Interviewer: The target is L-rhamnose mutarotase from Actinomycetes: MTTFPTTPVPIPANQHRSRRFGQVIGVHPEHRQEYLRLHAAVWPEVEAALTRANVRNYTIFIHDDLLFAYFEYVGDDLEADLASIAADPTTQRWWTHTDPCQRRLTDGPGGPWTEMTEVWHLD

The starting design is a 63-residue minibinder: DIEKLERRIRYNLGMIVIYANLFLQAASKGGPEDERIAEFYRENLEYYIDRLEKAIEALEKAR

Predicted complex (target, then binder):
């Protein structure tokens, strides 16, 4: 699992058949308004980096102190595309603003976002 | 698949470099907020180190 905002749990070899990703993380209550402010005007180069990495329909929902991310991936090499996002200098700067707002839901060295299991889908 | 495992290793190594640099930036500033930010980056760094170790182990078993 990577941290920002599109990086999923590292891919299990035999479980990842979907181009759809659902993730959950907490938001610190004292930083909730800053998180919302940041996402009201996401920096254009951050959006461009996601688009170039074949990420589509990236959506973040908030309920109470929980953030739920959904996105779709339409590329051919997820790991390479995720690396390209992480290498973007503007995205790295963006992360210095969003990461302090986010609260891990699990202990230890798991990634910051928790991967959710897809249980149903309709095209 | 050895090629897939090799790509996974390179991916995790790249993320380690990124988070190590972010950690150093935050740690050098020294304020209480900066310490919290540095801790968050350190946790992410530890995550990718763990994933790298697991990918290397998987490659060794596949060879």
């Amino acid at each position: 699992m990577t941290t920002f905002p599109t990086t999923p749990v590292p891919i299990p070899a035999n479980q990842h058949r979907s181009r759809r990703f659902g993730q959950v993380i907490g938001v610190h209550p004292e930083h909730r308004q800053e998180y919302l402010r940041l996402h009201a005007a996401v920096w254009p180069e951050v959006e461009a980096a996601l688009t170039r990495a074949n990420v589509r329909n990236y959506t973040i929902f908030i309920h109470d102190d929980l953030l739920f991310a959904y996105f779709e991936y339409v590329g051919d090499d997820l790991e390479a595309d995720l690396a390209s996002i992480a290498a973007d200098p503007t995205t790295q700067r963006w992360w210095t603003h969003t990461d302090p707002c986010q609260r891990r839901l699990t202990d230890g060295p798991g990634g910051p976002w928790t991967e959710m299991t897809e249980v149903w889908h309709l095209d | 698949d050895i090629e897939k495992l090799e790509r996974r290793i390179r991916y995790n190594l790249g993320m380690i470099v990124i988070y190590a640099n972010l950690f150093l930036q935050a740690a050098s500033k020294g304020g209480p907020e900066d310490e919290r930010i540095a801790e968050f980056y350190r946790e992410n760094l530890e995550y990718y180190i763990d994933r790298l170790e697991k990918a290397i182990e998987a490659l060794e078993k596949a060879r």

How does it sit?

Designer: It presents two helices. On the first, Arg7 and Arg8 form salt bridges with the target's Asp77 and Glu79, while Tyr11, Met15 and Ile18 lie along the target's helix from Glu79 to Ala86. The second covers the target's Thr96 to Arg104 and reaches its His31, Gly110 and Gly111. Every structure and binding outcome here is a computer prediction, reflecting how a model judges the interface.

Interviewer: The first mutant is R7S+E39R+E43L. Binder Arg7 pairs with target Asp77, Glu43 pairs with target Arg104, and Glu39 has no steady partner. What happens?

Designer: Computed binding goes up sharply, making this the running best. The pose shifts. Ser7 hydrogen-bonds to the target's Asp77 and fits against its Glu79 and Ala80, Arg39 forms a salt bridge with target Asp107, and Leu43 rests on target Arg104 and Asp107. A small residue at 7 may allow a closer approach, but the three mutations share the credit.

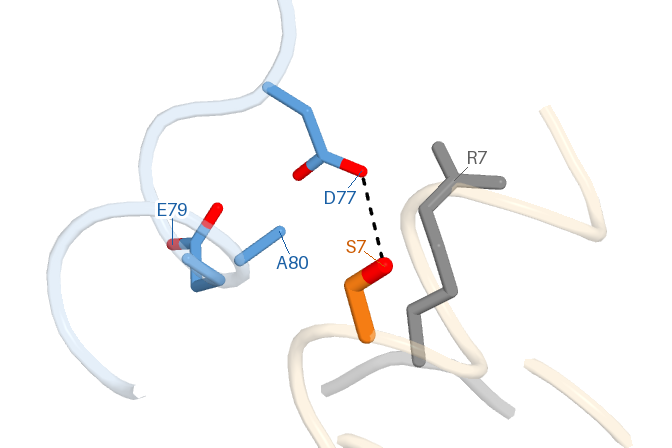
R7S beside target Asp77, Glu79 and Ala80, with the old side chain gray, the new one orange and target residues blue. These views use one predicted model apiece and draw its polar contacts as dashes; the text goes by what most predictions agree on, which may be fewer bonds.

Interviewer: What about R8E+Y11F? Arg8 is salt-bridged to target Glu79, and Tyr11 lies against target Glu79, Leu82 and Ala83.

Designer: The pair is expected to reduce affinity greatly, and the model cannot place the binder reliably. Glu8 would put a negative charge opposite the target's Glu79, so repulsion is a plausible cause.

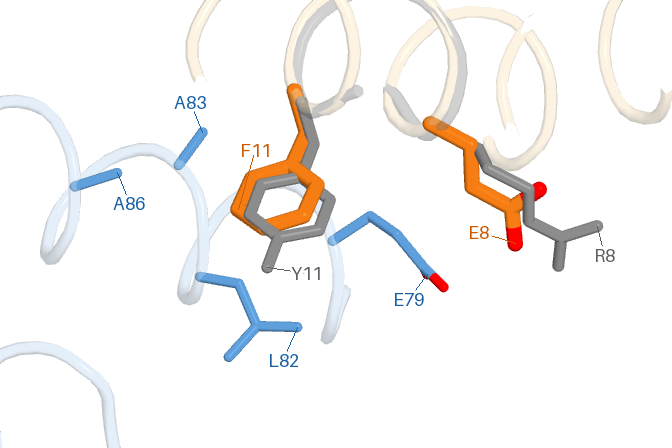
R8E+Y11F laid onto the earlier pose, near target Glu79, Leu82, Ala83 and Ala86.

Interviewer: And Y11F alone, changing the same ring?

Designer: Computed binding goes down, though less steeply. Phe11 keeps the target's Leu82 and Ala83 but loses its Glu79. Only the hydroxyl is removed, so that polar tip probably helps seat the ring.

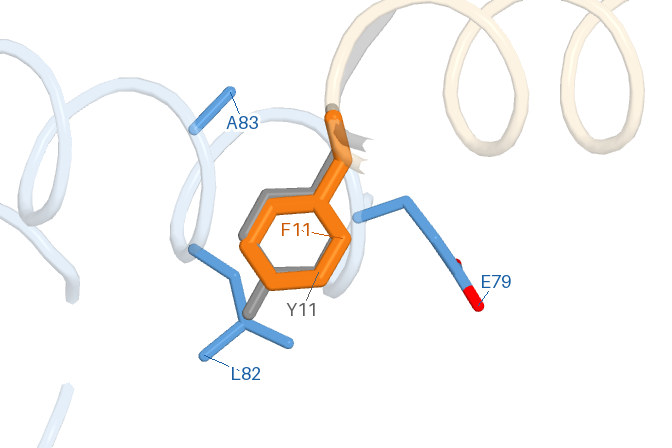
Y11F with target Glu79, Leu82 and Ala83.

Interviewer: R8D+L22Y changes the partner of target Glu79, along with a leucine that just grazes target Thr96.

Designer: Computed binding falls a long way, with no dependable pose. Again an acid replaces the binder's Arg8, which fits the idea of repulsion, although the bulkier Tyr22 could contribute.

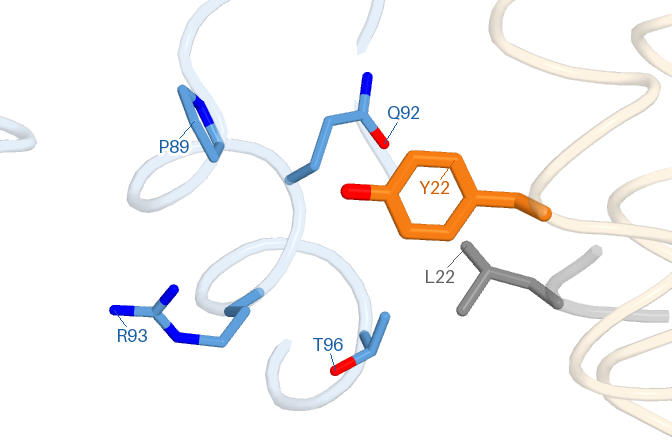
L22Y near target Gln92, Arg93 and Thr96.

Interviewer: How does R8K+Y41F fare? Arg8 pairs with target Glu79, and Tyr41 rests on target Asp99.

Designer: A large loss of affinity is predicted, and the binder's placement is uncertain. Both mutations are conservative, keeping the charge at 8 and the ring at 41. The contacts don't explain this one.

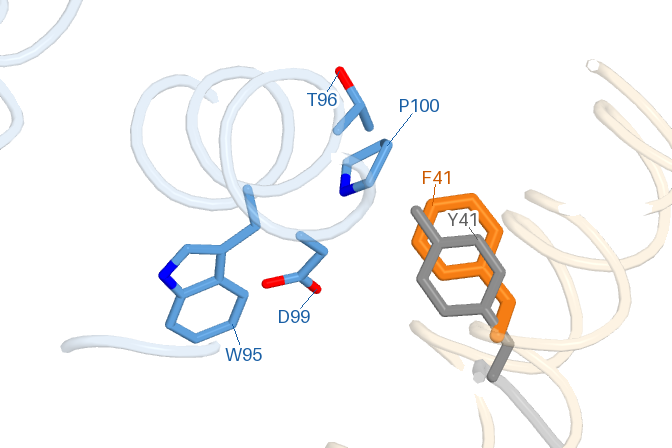
Y41F near target Trp95, Thr96, Asp99 and Pro100.

Interviewer: R8K+I37N+Y41F takes that pair and also replaces Ile37, which sits against target Pro100.

Designer: Computed binding again drops far below the running best, without a trustworthy pose. Asparagine would offer less nonpolar surface to the proline, but the other two mutations already do poorly together, so its effect is hidden.

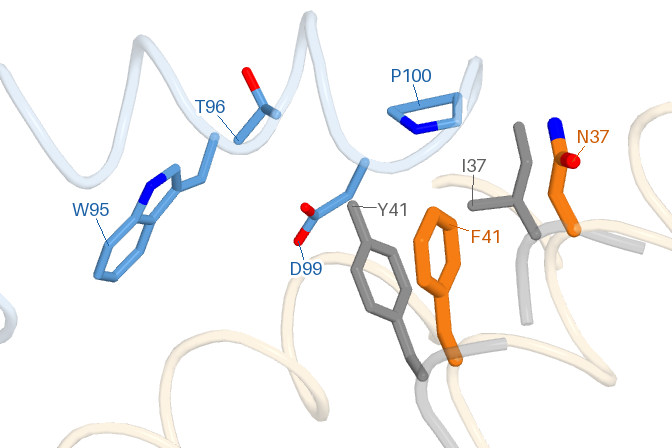
I37N and Y41F near target Thr96, Asp99 and Pro100.

Interviewer: Take I18Y+R36E. Ile18 touches target Ala86 and Gln92, while Arg36 hydrogen-bonds to the target's His28, His31 and Pro100 backbone.

Designer: This is expected to reduce affinity severely, and no clear pose emerges. Glutamate cannot donate hydrogen bonds as arginine does, and it would sit near the target's Glu30. That makes R36E a reasonable suspect, though it isn't isolated.

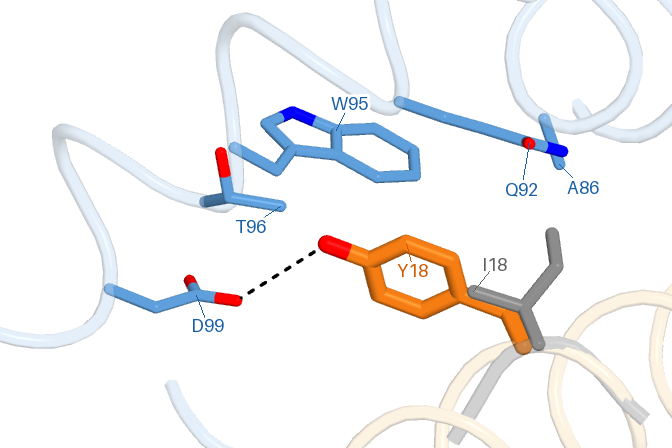
I18Y near target Ala86, Gln92, Trp95 and Asp99.

Interviewer: R36K+I37F+F40V changes that arginine, the isoleucine on target Pro100, and Phe40, which lies against target Asp99, Gln102, Arg104 and Pro112.

Designer: Down goes computed binding, by a wide margin, and the model finds no convincing placement. Lysine keeps the charge but lacks arginine's broad hydrogen-bonding head, and the other two mutations reshape the neighboring surface. Any of them could be responsible.

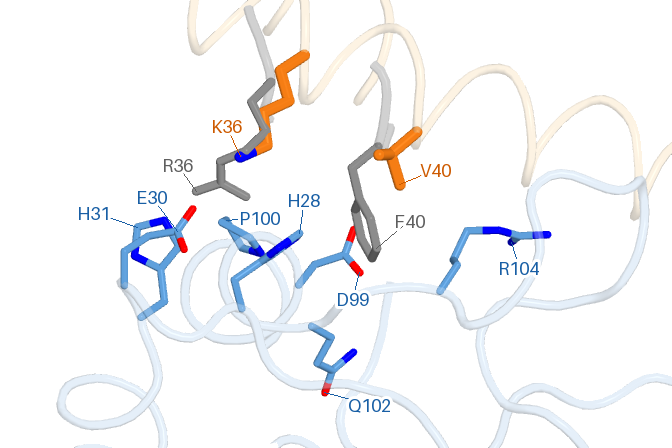
R36K and F40V near target His28, His31, Pro100, Gln102 and Arg104.

Interviewer: What of S7D+R36E? Ser7 hydrogen-bonds to target Asp77, and Arg36 holds the target's two histidines and Pro100 backbone.

Designer: Expected affinity is much lower, and the pose is unresolved. Asp7 would lie between the target's Asp77 and Glu79, so both mutations probably bring acid toward acid.

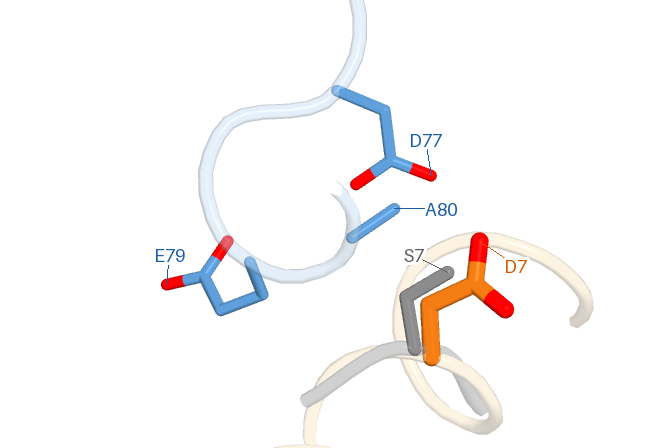
S7D laid onto the earlier pose, beside target Asp77, Glu79 and Ala80.

Interviewer: F40Q changes just the ring lying against target Asp99, Gln102, Arg104 and Pro112.

Designer: It is expected to enhance affinity, and becomes the running best. Gln40 hydrogen-bonds to the backbone of target Gln102 and Arg104 while still leaning on Arg104. This loop apparently offers backbone groups that an amide can satisfy and a phenyl ring can only cover.

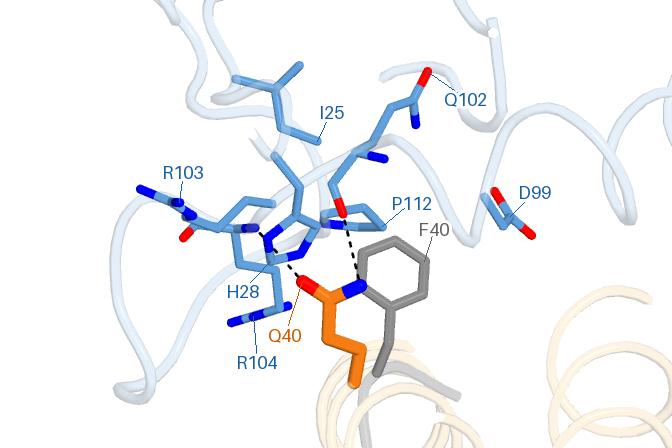
F40Q with target Asp99, Gln102, Arg103, Arg104 and Pro112.

Interviewer: In N44L+Y48L, the old Asn44 hydrogen-bonds to target Arg104 and touches target Pro112, which Tyr48 only brushes.

Designer: Computed binding goes down heavily, leaving no reliable pose. Leucine cannot make the asparagine's hydrogen bond, a likely cost, although losing the ring at 48 may also matter.

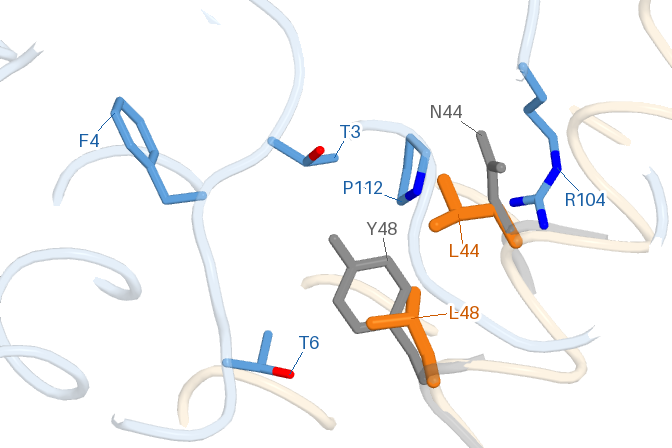
N44L+Y48L laid onto the earlier pose, near target Phe4, Arg104 and Pro112.

Interviewer: Consider R8K+G14I+L22M. Arg8 pairs with target Glu79, Gly14 has no steady contact, and Leu22 skims target Thr96 and Asp99.

Designer: Computed binding goes up, and all three carry forward into the running best. Ile14 covers the target's Ala83 and Ala86, and Met22 settles on its Thr96 and Asp99. Lys8 touches target Glu79 without a salt bridge, which binder Arg51 now supplies. Binder Ile18 also reaches target Trp95, and binder Tyr19 hydrogen-bonds to target Asp99. Fuller nonpolar packing probably helps, and lysine at 8 is evidently acceptable in this setting.

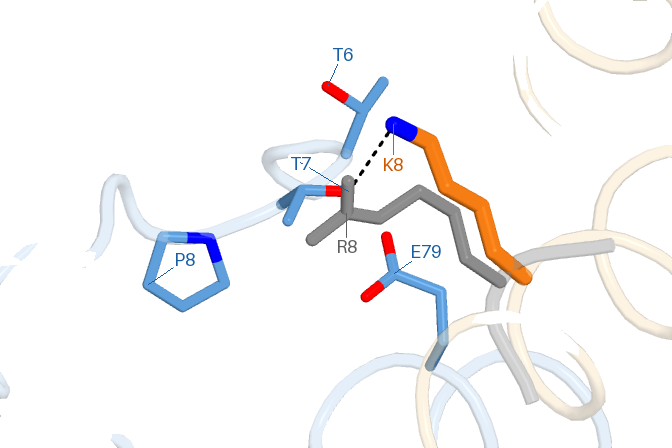
R8K near target Thr6, Pro8 and Glu79.

Interviewer: M15S+E33P+R36Y alters Met15 on target Trp95, Glu33 hydrogen-bonded to target His31, and Arg36 on the target's His28 and Pro100 backbone.

Designer: The prediction is a steep fall in affinity. Ser15 and Pro33 make no lasting contact. Tyr36 stays on target His28 and hydrogen-bonds to target Arg103, but the Pro100 backbone bond is gone. Serine is probably too short to reach the tryptophan, and proline may disturb the binder's second helix.

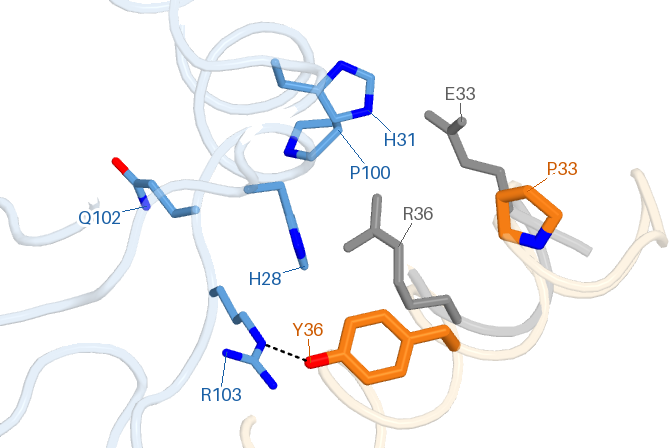
E33P and R36Y near target His28, His31, Pro100 and Arg103.

Interviewer: How about K8R+I14V+R36Q? Lys8 touches target Glu79, Ile14 covers target Ala83 and Ala86, and Arg36 spans target His28 and Pro100.

Designer: Computed binding goes down a great deal. Arg8 regains its salt bridge to target Glu79, while binder Arg51 loses its own. Val14 keeps only target Ala86, and Gln36 hardly reaches target His28. The shorter side chains at 14 and 36 seem to give up more than Arg8 restores.

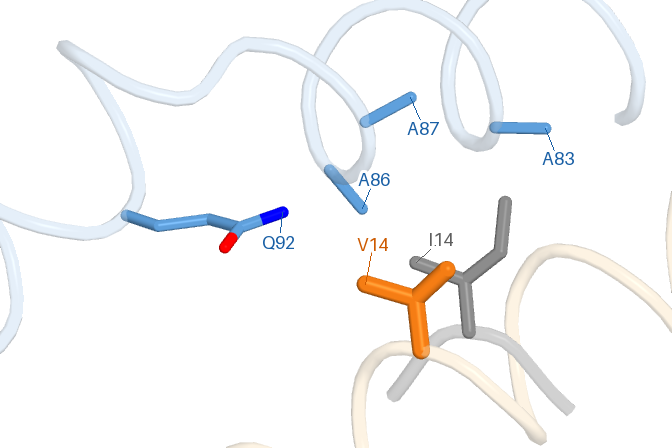
I14V near target Ala83, Ala86 and Ala87.

Interviewer: Q40L+Y41E+Y47L replaces the glutamine bonded to the target's loop backbone, the tyrosine on target Asp99, and the tyrosine over target Gly110 and Gly111.

Designer: Affinity is expected to drop drastically, and the binder has no settled placement. Leu40 cannot make the backbone bonds, Glu41 would face an aspartate, and Leu47 lacks a flat ring to lay over the glycines. Each is a plausible cost.

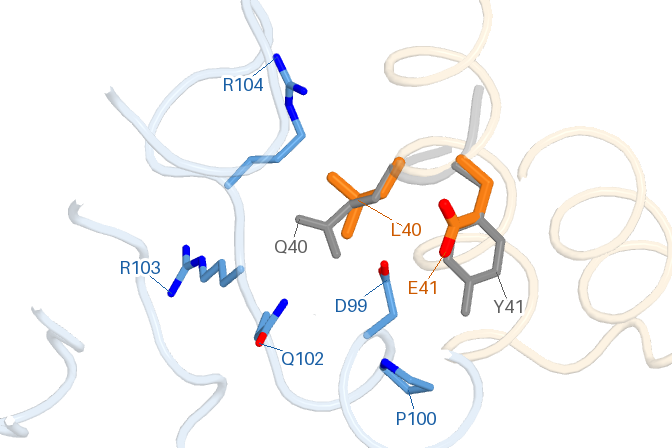
Q40L and Y41E laid onto the earlier pose, near target Asp99, Gln102 and Arg104.

Interviewer: And K8G+N44M? Lys8 leans on target Glu79, and Asn44 hydrogen-bonds to target Arg104 beside Pro112.

Designer: That gives a large decrease in computed binding. Gly8 makes a backbone hydrogen bond to target Glu79. Met44 touches target Arg104 and Pro112 but forms no hydrogen bond, and binder Gln40 loses its bonds to the loop. Asn44 may help hold that polar network together, though glycine could also loosen the first helix.

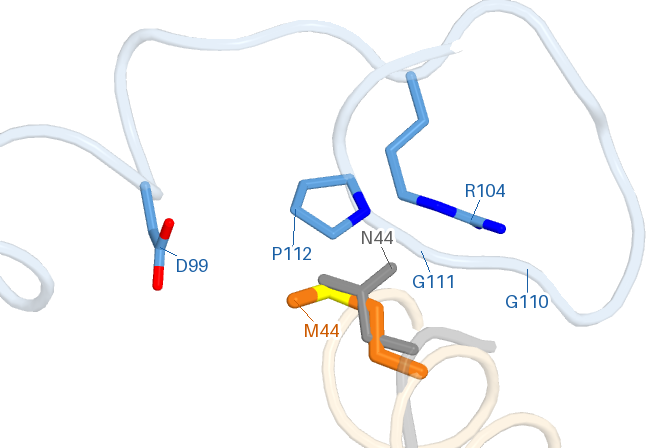
N44M near target Asp99, Arg104 and Pro112.

Interviewer: R36Q+I37M+Y48W changes Arg36 on target His28 and Pro100, Ile37 on that same proline, and Tyr48 on target Pro112.

Designer: It is expected to reduce affinity substantially. The pose shifts, Gln36 and Trp48 have no stable partners, and Met37 only grazes target Asp99 and Pro100. All three positions lose contact, which likely explains the drop without singling one out.

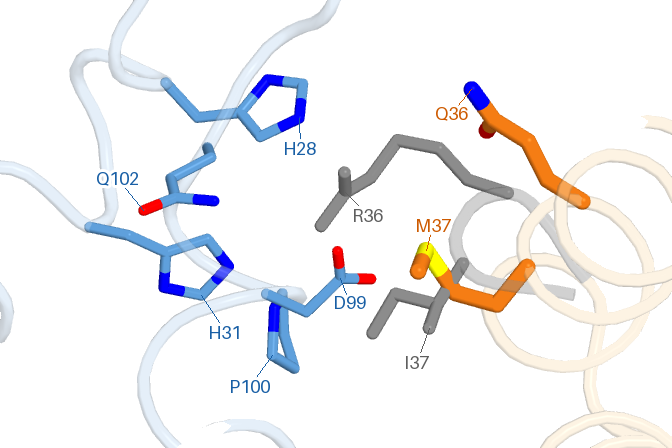
R36Q and I37M near target His28, His31, Asp99 and Pro100.

Interviewer: What does S7H+Y11I do? Ser7 sits against target Asp77, Glu79 and Ala80, and Tyr11 against target Glu79, Leu82 and Ala83.

Designer: Computed binding sinks far below the running best. His7 finds no steady contact, and Ile11 retains only target Ala83. Histidine may be too large for the serine's niche, and isoleucine appears unable to cover what the tyrosine does.

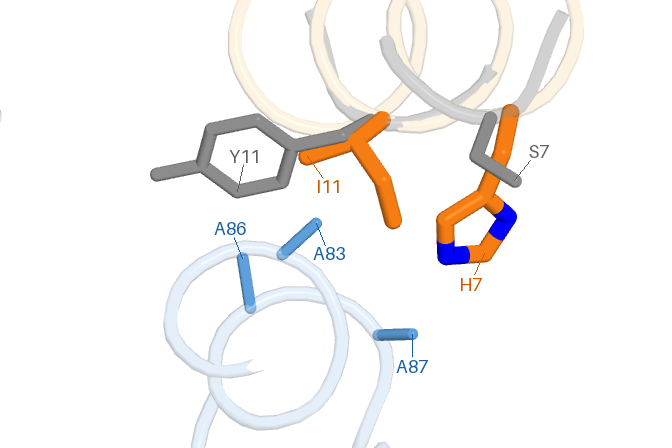
S7H+Y11I, with the old binder laid onto the new pose, near target Ala83, Ala86 and Ala87.

Interviewer: Then I18Y+Y41F. Ile18 touches target Ala86, Gln92 and Trp95, and Tyr41 rests on target Asp99.

Designer: The pair is expected to enhance affinity and becomes the running best. Tyr18 lies against target Trp95, hydrogen-bonding to its backbone and to target Asp99. Phe41 touches target Asp99 and Pro100. Binder Arg36 trades its Pro100 backbone bond for a salt bridge with target Glu30, and Ser7 loses its bond to target Asp77. Tyr18 may supply polar contacts while Phe41 adds packing. Both mutations also appear in mutants with much lower computed binding, so their companions seem to matter.

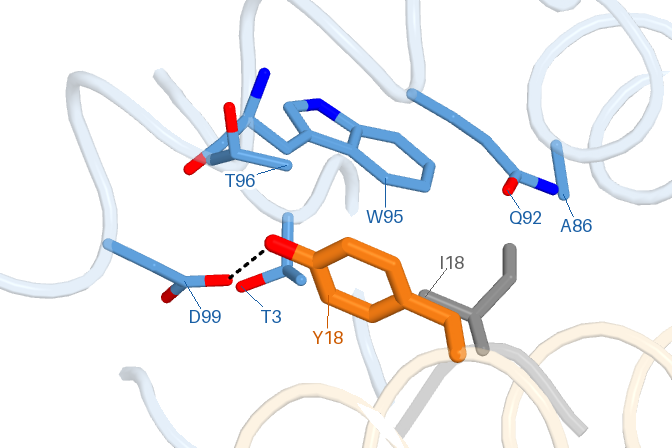
I18Y with target Ala86, Gln92, Trp95 and Asp99.

Interviewer: Which design is best overall?

Designer: That last one, with far higher computed binding than the start and a confidently modelled interface. It carries R7S+R8K+G14I+I18Y+L22M+E39R+F40Q+Y41F+E43L.

Its sequence is: DIEKLESKIRYNLIMIVYYANMFLQAASKGGPEDERIARQFRLNLEYYIDRLEKAIEALEKAR

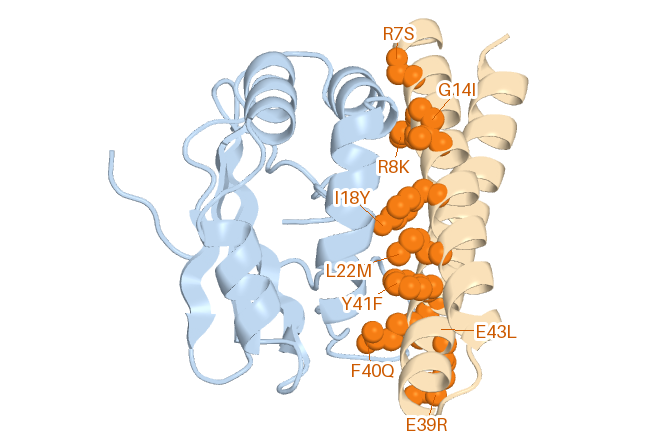
The final complex, with the target pale blue, the binder pale orange and side chains that differ from the start as orange spheres.

Interviewer: So what does this target want from a binder?

Designer: On the binder's first helix, the predictions favor a small serine at 7 and a positive residue at 8, by the target's Glu79. They favor tyrosine at 11 and isoleucine at 14 over the target's Leu82 to Ala87. Around the target's Trp95 to Pro100, they favor methionines at 15 and 22 for packing, and tyrosines at 18 and 19 to hydrogen-bond with Asp99.

On the second helix, they favor arginine at 36 by target His28 and Glu30, and amides at 40 and 44 for the target's Gln102 to Arg104 loop. Phenylalanine at 41, leucine at 43 and tyrosine at 47 provide packing, and arginine at 51 pairs with target Glu79.

The predictions argue against acids facing the target's Glu30, Asp77, Glu79 or Asp99, against replacing the binder's Tyr11 or Arg36, and against nonpolar residues at 40 and 44. Only Y11F and F40Q appear alone, so the other preferences are inferred from combinations and contacts.